Editing a nanobody against a Paenibacillus helix-turn-helix protein

The target is a helix-turn-helix domain-containing protein from Paenibacillus, possibly just one domain of it. The site of interest combines helix and loop surfaces, with charged side chains, leucines and backbone groups available for hydrogen bonding.

Target sequence: MNGTEFGAYLKQLRKRKGLTMMDVKDLCGISTPYMSQLETGYKGVLPSPEILRKLSAALGVTHIGMMIKAGHVTEDEVLTMRREHGIYD

Starting nanobody (VHH): EVQLQASGGGLVQAGGSLRLSCAASGSSFSILMTAWYRQSPGKERELVAKSVAGRTRYADSVKGRFTISNDAAKNTVDLQMNSLKPEDTAVYYCNALALFRYYGITTNELVWGQGTQVTVSS

In silico complex, binder last:
């Protein structure tokens, strides 16, 4: 996904859960200004894996799923890692 | 699956008090967020009180009169309503964001309870 598409995905998830940006801050510590930048696709900067762990927990999706959508890893890389380590989701 | 049941509504005179309860039932979940909303006839549903990660927020119209709290022993979220006014007459709804964990996978779901009628007479 590009930054604007990823930001829209985050916003949709947040709204489906009935969460304001302040609720997200209370759940996982991400500031409301930063959450707004992420949702609008500001500068296309990828959130770090640590930020994505916080977001995925608050928004109710898997960390690895969000990492794939943000472009930190590919699905193929994840399947290869799971095959090599016997990990299944 | 989580189910919510709101209770404690009724008829009360202005100046009186009521305590609403929202009971969560189901297996293998925890609660991330709880909230109380209300809806008067012909109006949109409005937030009354919210509790997220131990922090509470209130609509301006109820601050100082209403208190949201958890009762871990009963697995309920309560709304204590004091100094009730006729304007507080509404159907009150609770909701919760329930957290589930299965085999290391964490998900959550927004669940609504059925409403309970509160009527405040003058």
């Amino acid at each position: 996904m590009n930054g604007t598409e990823f930001g829209a995905y985050l916003k949709q998830l947040r709204k489906r859960k009935g969460l304001t940006m302040m609720d997200v801050k209370d759940l996982c510590g991400i500031s409301t200004p930063y959450m707004s930048q992420l949702e609008t696709g500001y500068k296309g900067v990828l959130p770090s894996p640590e930020i994505l762990r916080k977001l995925s927990a608050a928004l109710g999706v898997t960390h690895i799923g969000m990492m794939i959508k943000a472009g930190h890893v590919t699905e193929d890389e994840v399947l290869t890692m799971r095959r090599e380590h016997g990990i299944y989701d | 699956e989580v189910q919510l049941q709101a209770s404690g509504g009724g008829l009360v005179q202005a100046g009186g008090s009521l305590r609403l309860s929202c009971a969560a039932s189901g297996s293998s979940f925890s609660i991330l967020m709880t909230a109380w909303y209300r809806q008067s006839p012909g109006k949109e549903r409005e937030l009354v009180a919210k509790s997220v990660a131990g922090r509470t927020r209130y609509a301006d119209s109820v601050k100082g009169r209403f208190t949201i709290s958890n009762d871990a022993a009963k697995n309920t979220v309560d709304l204590q309503m004091n100094s009730l006014k006729p304007e507080d007459t509404a159907v009150y709804y609770c909701n919760a964001l329930a957290l589930f964990r299965y085999y290391g996978i964490t998900t959550n779901e927004l669940v609504w309870g059925q409403g309970t009628q509160v009527t405040v007479s003058s």

Numbering runs sequentially along each chain and follows no antibody scheme. All structures and outcomes here are computed, and none has been confirmed by experiment. Each mutant is built on and compared with the best design so far, called the current lead. At first that is the starting nanobody, which the model cannot place reliably on the target.

1. Once arginine 57 to lysine in CDR2 and threonine 106 to isoleucine in CDR3 are introduced, the predicted interaction is undermined. Neither this mutant nor the starting design settles into a dependable pose, so contacts cannot explain the difference. Both edits are dropped.

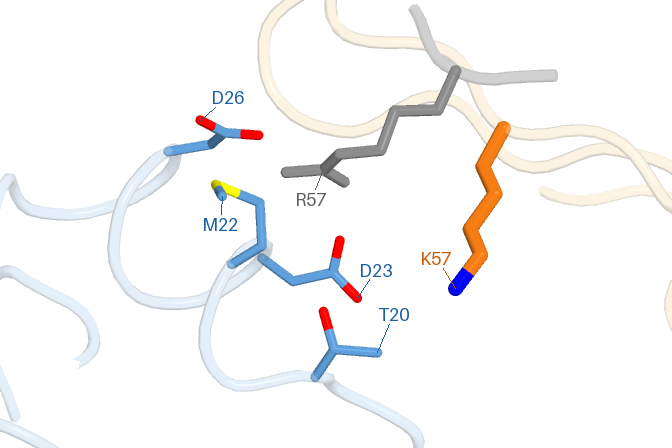
Arginine 57 to lysine, with the old side chain gray, the new one orange, and target residues Thr20, Met22, Asp23 and Asp26 blue. Throughout, dashed lines are the polar contacts of just the one model drawn; the description keeps to bonds found in a majority of the models.

2. Arginine 57 to leucine in CDR2, together with leucine 110 to phenylalanine in CDR3, is predicted to disfavor binding. The pair removes a positive charge and adds an aromatic ring, but the placement remains too uncertain to say what either side chain meets. The starting design is still the current lead.

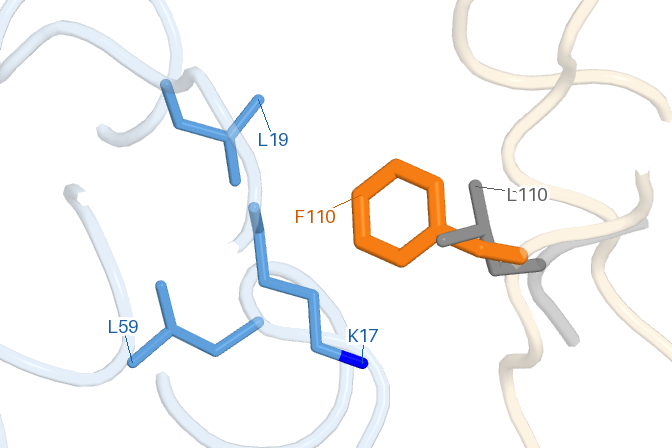
Leucine 110 to phenylalanine near target Lys17, Leu19 and Leu59, with the old binder laid onto the new pose.

3. Per the model, methionine 33 to lysine in CDR1 plus isoleucine 105 to tyrosine in CDR3 probably boosts affinity. A credible pose now appears, in which binder Lys33 hydrogen bonds to the backbone of target Gly18 and binder Tyr105 grazes target Thr62. Unlike methionine, lysine ends in a good hydrogen bond donor, which plausibly suits an exposed loop backbone. The edits arrive together, so neither gets sole credit, and both are carried forward.

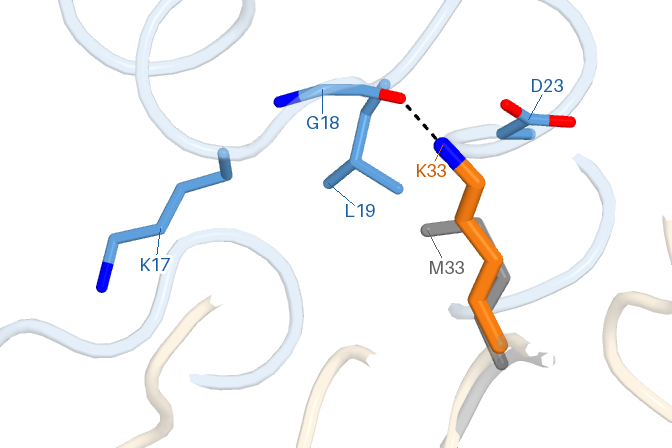
Methionine 33 to lysine with target Lys17, Gly18, Leu19 and Asp23.

4. Once phenylalanine 29 to leucine is made in CDR1, the predicted interaction stays about as it is in the current lead. Neither side chain keeps a consistent contact with the target, which fits a neutral result. Elsewhere, binder Val52 begins to rest against target Asp26, with no evident benefit. The edit is not adopted.

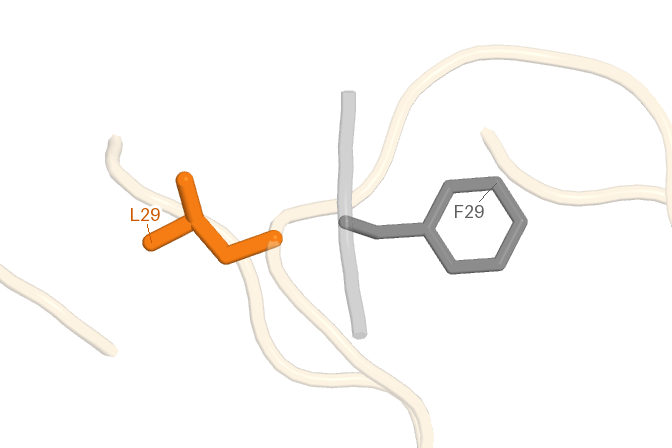
Phenylalanine 29 to leucine, with no target residue close enough to draw.

5. Isoleucine 31 to leucine in CDR1, paired with tyrosine 102 to arginine in CDR3, is predicted to favor binding. Neither position engages the target consistently before or after, and binder Thr107 even loses its hydrogen bond to the backbone of target Gly60. The contacts do not explain the gain, though an effect on loop shape or overall charge is possible. This mutant becomes the current lead.

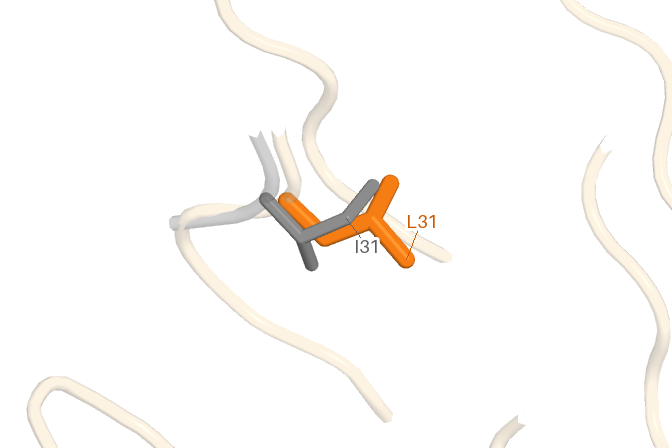
Isoleucine 31 to leucine, with no target residue within drawing range.

6. According to the model, arginine 57 to lysine on its own probably lowers affinity. Binder Arg57 lies against target Met22 and forms a salt bridge with target Asp26, whereas Lys57 holds no lasting contact. Since the charge is unchanged, the likely difference is arginine's longer reach and its flat guanidinium group, which pairs well with a carboxylate. Arg57 stays.

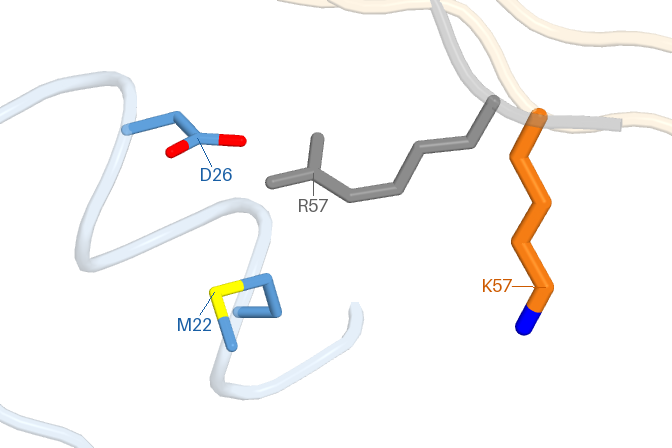
Arginine 57 to lysine beside target Met22 and Asp26.

7. With threonine 56 to glutamate in CDR2, the modelled interaction is essentially preserved. Neither residue has a stable contact with the target, which may be why an added negative charge is tolerated in a loop that faces aspartates. The neighboring binder Arg55 gains packing against target Asp26, but the current lead is unchanged.

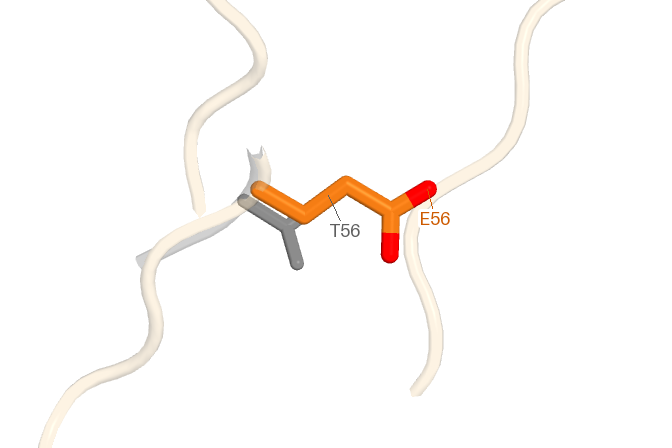
Threonine 56 to glutamate, with no target residue near enough to show.

8. Asparagine 108 to tryptophan in CDR3 is predicted to disfavor binding strongly. Binder Asn108 hydrogen bonds to target Lys17 through its backbone and its side chain, bonds to the backbone of target Ala58, and sits against target Gly60. With tryptophan, the model can no longer place the nanobody reliably. A bulky indole probably cannot fit this spot or reproduce the bonding of the small amide. The edit is discarded.

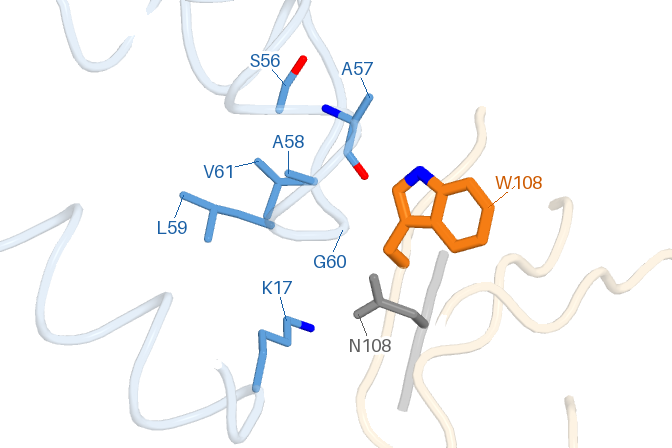
Asparagine 108 to tryptophan with target Lys17 and the stretch from Ser56 to Val61.

9. Per the model, tyrosine 105 to isoleucine with asparagine 108 to threonine, both in CDR3, probably lowers affinity by a wide margin. In the current lead, Tyr105 leans on target Thr62, while Asn108 links target Lys17 and Ala58. The mutant has no trustworthy pose. Disturbing both parts of the loop may loosen its hold, but their shares cannot be separated, and neither edit is kept.

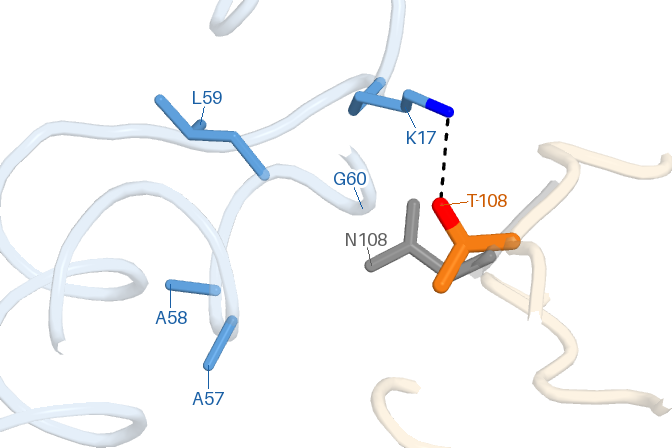
Asparagine 108 to threonine with target Lys17, Ala57, Ala58, Leu59 and Gly60.

10. Once lysine 50 to asparagine in CDR2 and asparagine 108 to tryptophan in CDR3 are made, the predicted interaction is severely undermined. Binder Lys50 forms a salt bridge with target Asp23, which a neutral asparagine cannot do, and the mutant lacks a reliable pose. Trp108 alone already has that effect in mutant 8, so this says little about position 50 itself. The current lead stands.

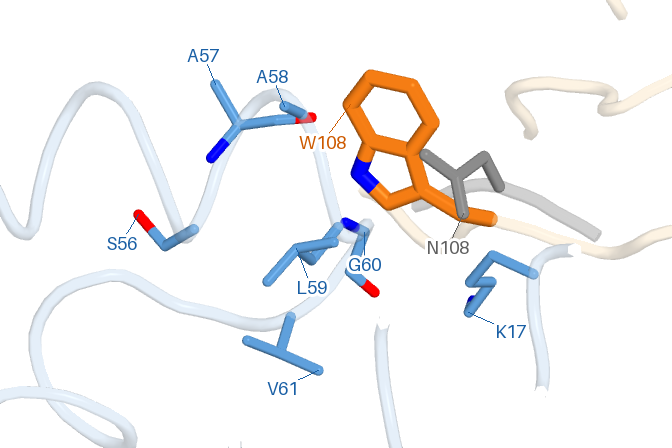
Asparagine 108 to tryptophan near target Lys17 and Ser56 through Val61, with the mutant laid onto the earlier design's pose.

11. Arginine 55 to methionine in CDR2, combined with threonine 106 to leucine in CDR3, heavily disfavors binding in the prediction. Beforehand, binder Arg55 makes a salt bridge with target Asp26, and binder Thr106 only brushes target Gly60. Afterward, the placement is uncertain. Losing the charge pair is a reasonable explanation, although the larger, nonpolar residue at 106 could also contribute. Both edits are dropped.

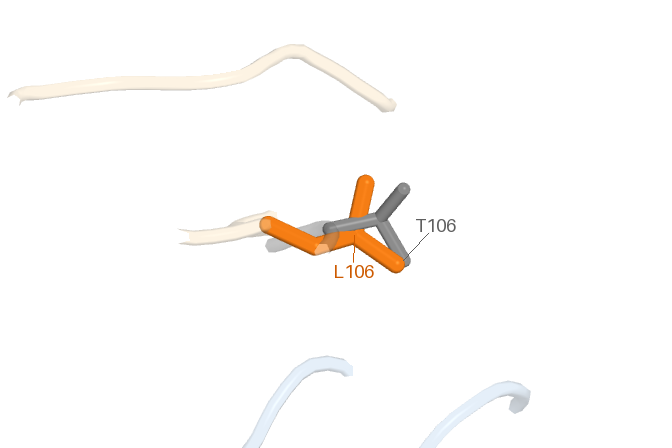
Threonine 106 to leucine, with the mutant laid onto the earlier design's pose and no target residue close enough to draw.

12. The model suggests that asparagine 108 to threonine plus glutamate 109 to aspartate, both in CDR3, sharply lowers affinity. Binder Thr108 retains the hydrogen bonding to target Lys17 and sits against Lys17 and Gly60, but the bond to the backbone of target Ala58 is gone. Binder Asp109 gives up the glancing contact that Glu109 has with Lys17, and binder Leu110 stops packing against that lysine too. Threonine may be too short to bridge Lys17 and Ala58, though the edit at 109 could share the blame. Neither is retained.

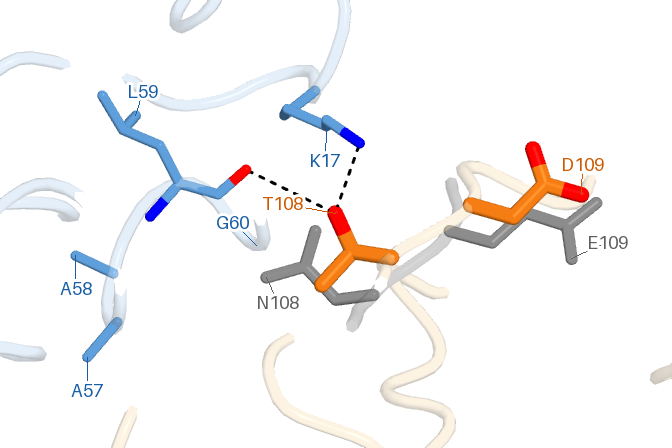
Asparagine 108 to threonine and glutamate 109 to aspartate with target Lys17 and Ala57 through Gly60.

13. Once serine 28 to valine is made in CDR1, the predicted interaction is strengthened. Position 28 has no persistent target contact in either form. Elsewhere, binder Thr107 regains its hydrogen bond to the backbone of target Gly60, while binder Lys33 loses a salt bridge with target Asp23. The effect looks indirect, perhaps because the branched valine shifts how the loops sit. This mutant is the new current lead.

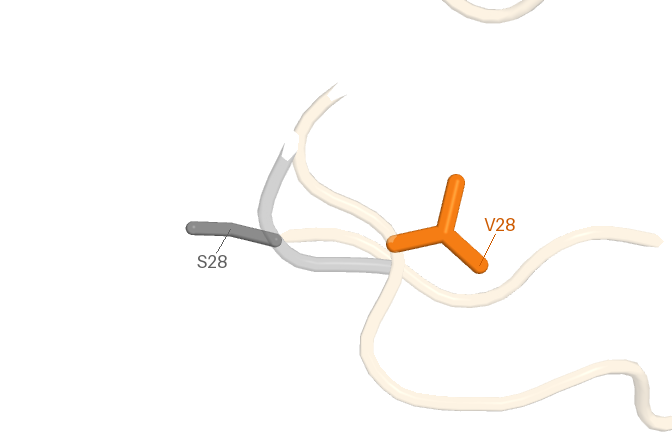
Serine 28 to valine, with no target residue in drawing range.

14. Leucine 97 to tyrosine and threonine 107 to tyrosine within CDR3 are predicted to disfavor binding greatly. Binder Tyr97 keeps the leucine's contacts with target Lys17 and Leu19, extends to Leu27 and Ala58, and hydrogen bonds to the Ala58 backbone. Binder Lys33 also gains packing and a salt bridge with target Asp23, and binder Asn108 gains a bond to the backbone of target Ala57. Against that, binder Tyr107 loses the threonine's bond to target Gly60, Asn108 loses a hydrogen bond to target Lys17, and binder Lys50 no longer packs against Asp23. The lost contacts may matter more than the added ones, or the large rings may strain the loop. Both edits are discarded.

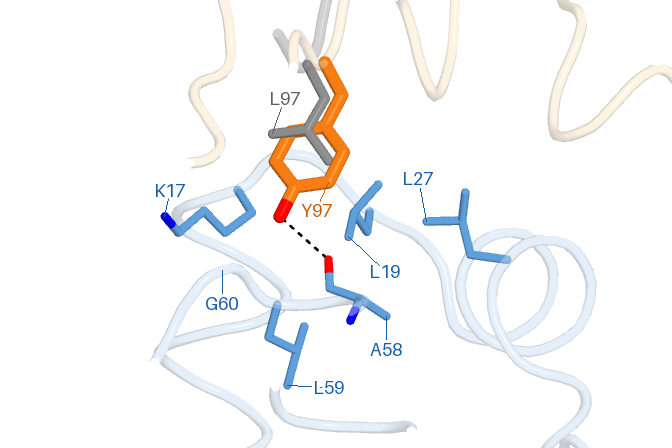
Leucine 97 to tyrosine among target Lys17, Leu19, Leu27, Ala58, Leu59 and Gly60.

15. Per the model, valine 52 to tyrosine in CDR2 with leucine 97 to isoleucine in CDR3 probably lowers affinity a great deal. Binder Val52 nestles against target Asp23, Asp26 and Leu27, and binder Leu97 against target Lys17 and Leu19. The mutant cannot be placed with any certainty. Tyrosine may crowd the helix face, and isoleucine's different branching may spoil the fit at 97, but neither is tested alone. The current lead stays.

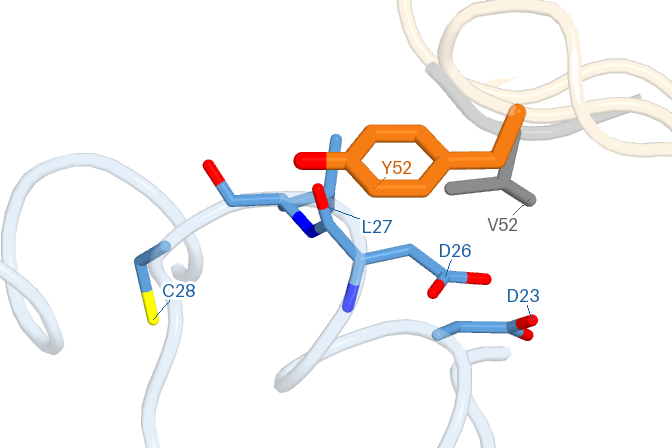
Valine 52 to tyrosine near target Asp23, Asp26, Leu27 and Cys28, with the mutant laid onto the earlier design's pose.

16. With phenylalanine 29 to leucine in CDR1 and leucine 99 to glutamine in CDR3, the modelled interaction is strengthened. Neither position holds a regular target contact before or after, so the contacts leave this unexplained. The neutral result for Leu29 in mutant 4 hints at a role for Gln99, but the background has changed since then. Both edits are kept.

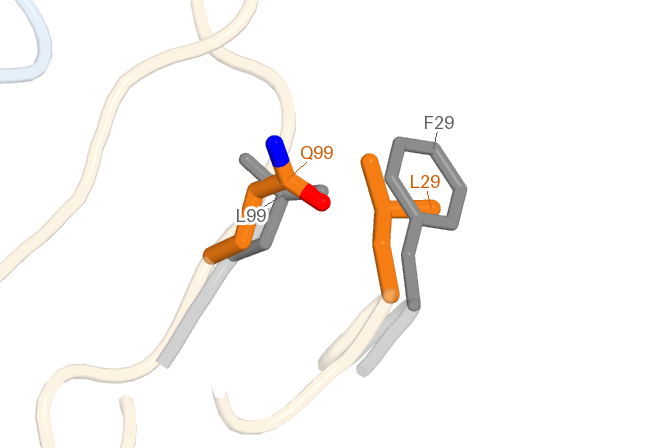
Phenylalanine 29 to leucine and leucine 99 to glutamine, with no target residue close enough to show.

Mutant 16 is the best design overall, with a confidently modelled interface and far better predicted binding than the start. It differs from the starting nanobody by Val28, Leu29, Leu31, Lys33, Gln99, Arg102 and Tyr105.

Final sequence: EVQLQASGGGLVQAGGSLRLSCAASGSVLSLLKTAWYRQSPGKERELVAKSVAGRTRYADSVKGRFTISNDAAKNTVDLQMNSLKPEDTAVYYCNALAQFRRYGYTTNELVWGQGTQVTVSS

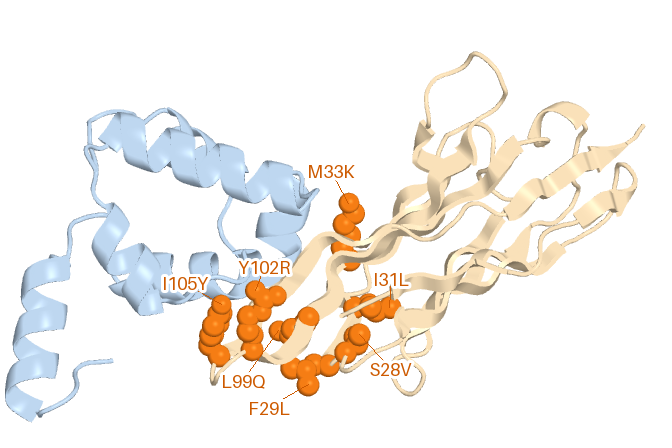
The whole final complex, with the target pale blue, the binder pale orange, and side chains that differ from the start as orange spheres.

The predictions favor a binder that meets the target's acidic helix face with positive charge and compact packing. In CDR2, Lys50 pairs with target Asp23 and Arg55 with Asp26, while the small Val52 and Ala53 lie against the same helix. Arginine is preferred over lysine at binder position 57, although it is not among the final contacts. In CDR1, Lys33 bonds to the backbone of target Gly18 and rests on Leu19.

In CDR3, the predictions favor small polar residues that can bond to the target's backbone: Thr107 for Gly60, and especially Asn108, which connects Ala58 with Lys17. Around them, binder Leu97 and Leu110 supply nonpolar packing against target Lys17, with Leu97 also reaching Leu19, and binder Tyr105 lies on target Thr62.

The clearest thing to avoid is tryptophan at 108. On the weaker evidence of paired edits, the predictions also disfavor threonine at 108, tyrosine at 52, 97 or 107, and removal of the charge at 55. Extra contacts alone do not ensure better predicted binding, and several gains come from loop positions with no lasting target contact, so those are worth varying while the polar core of the interface is left intact.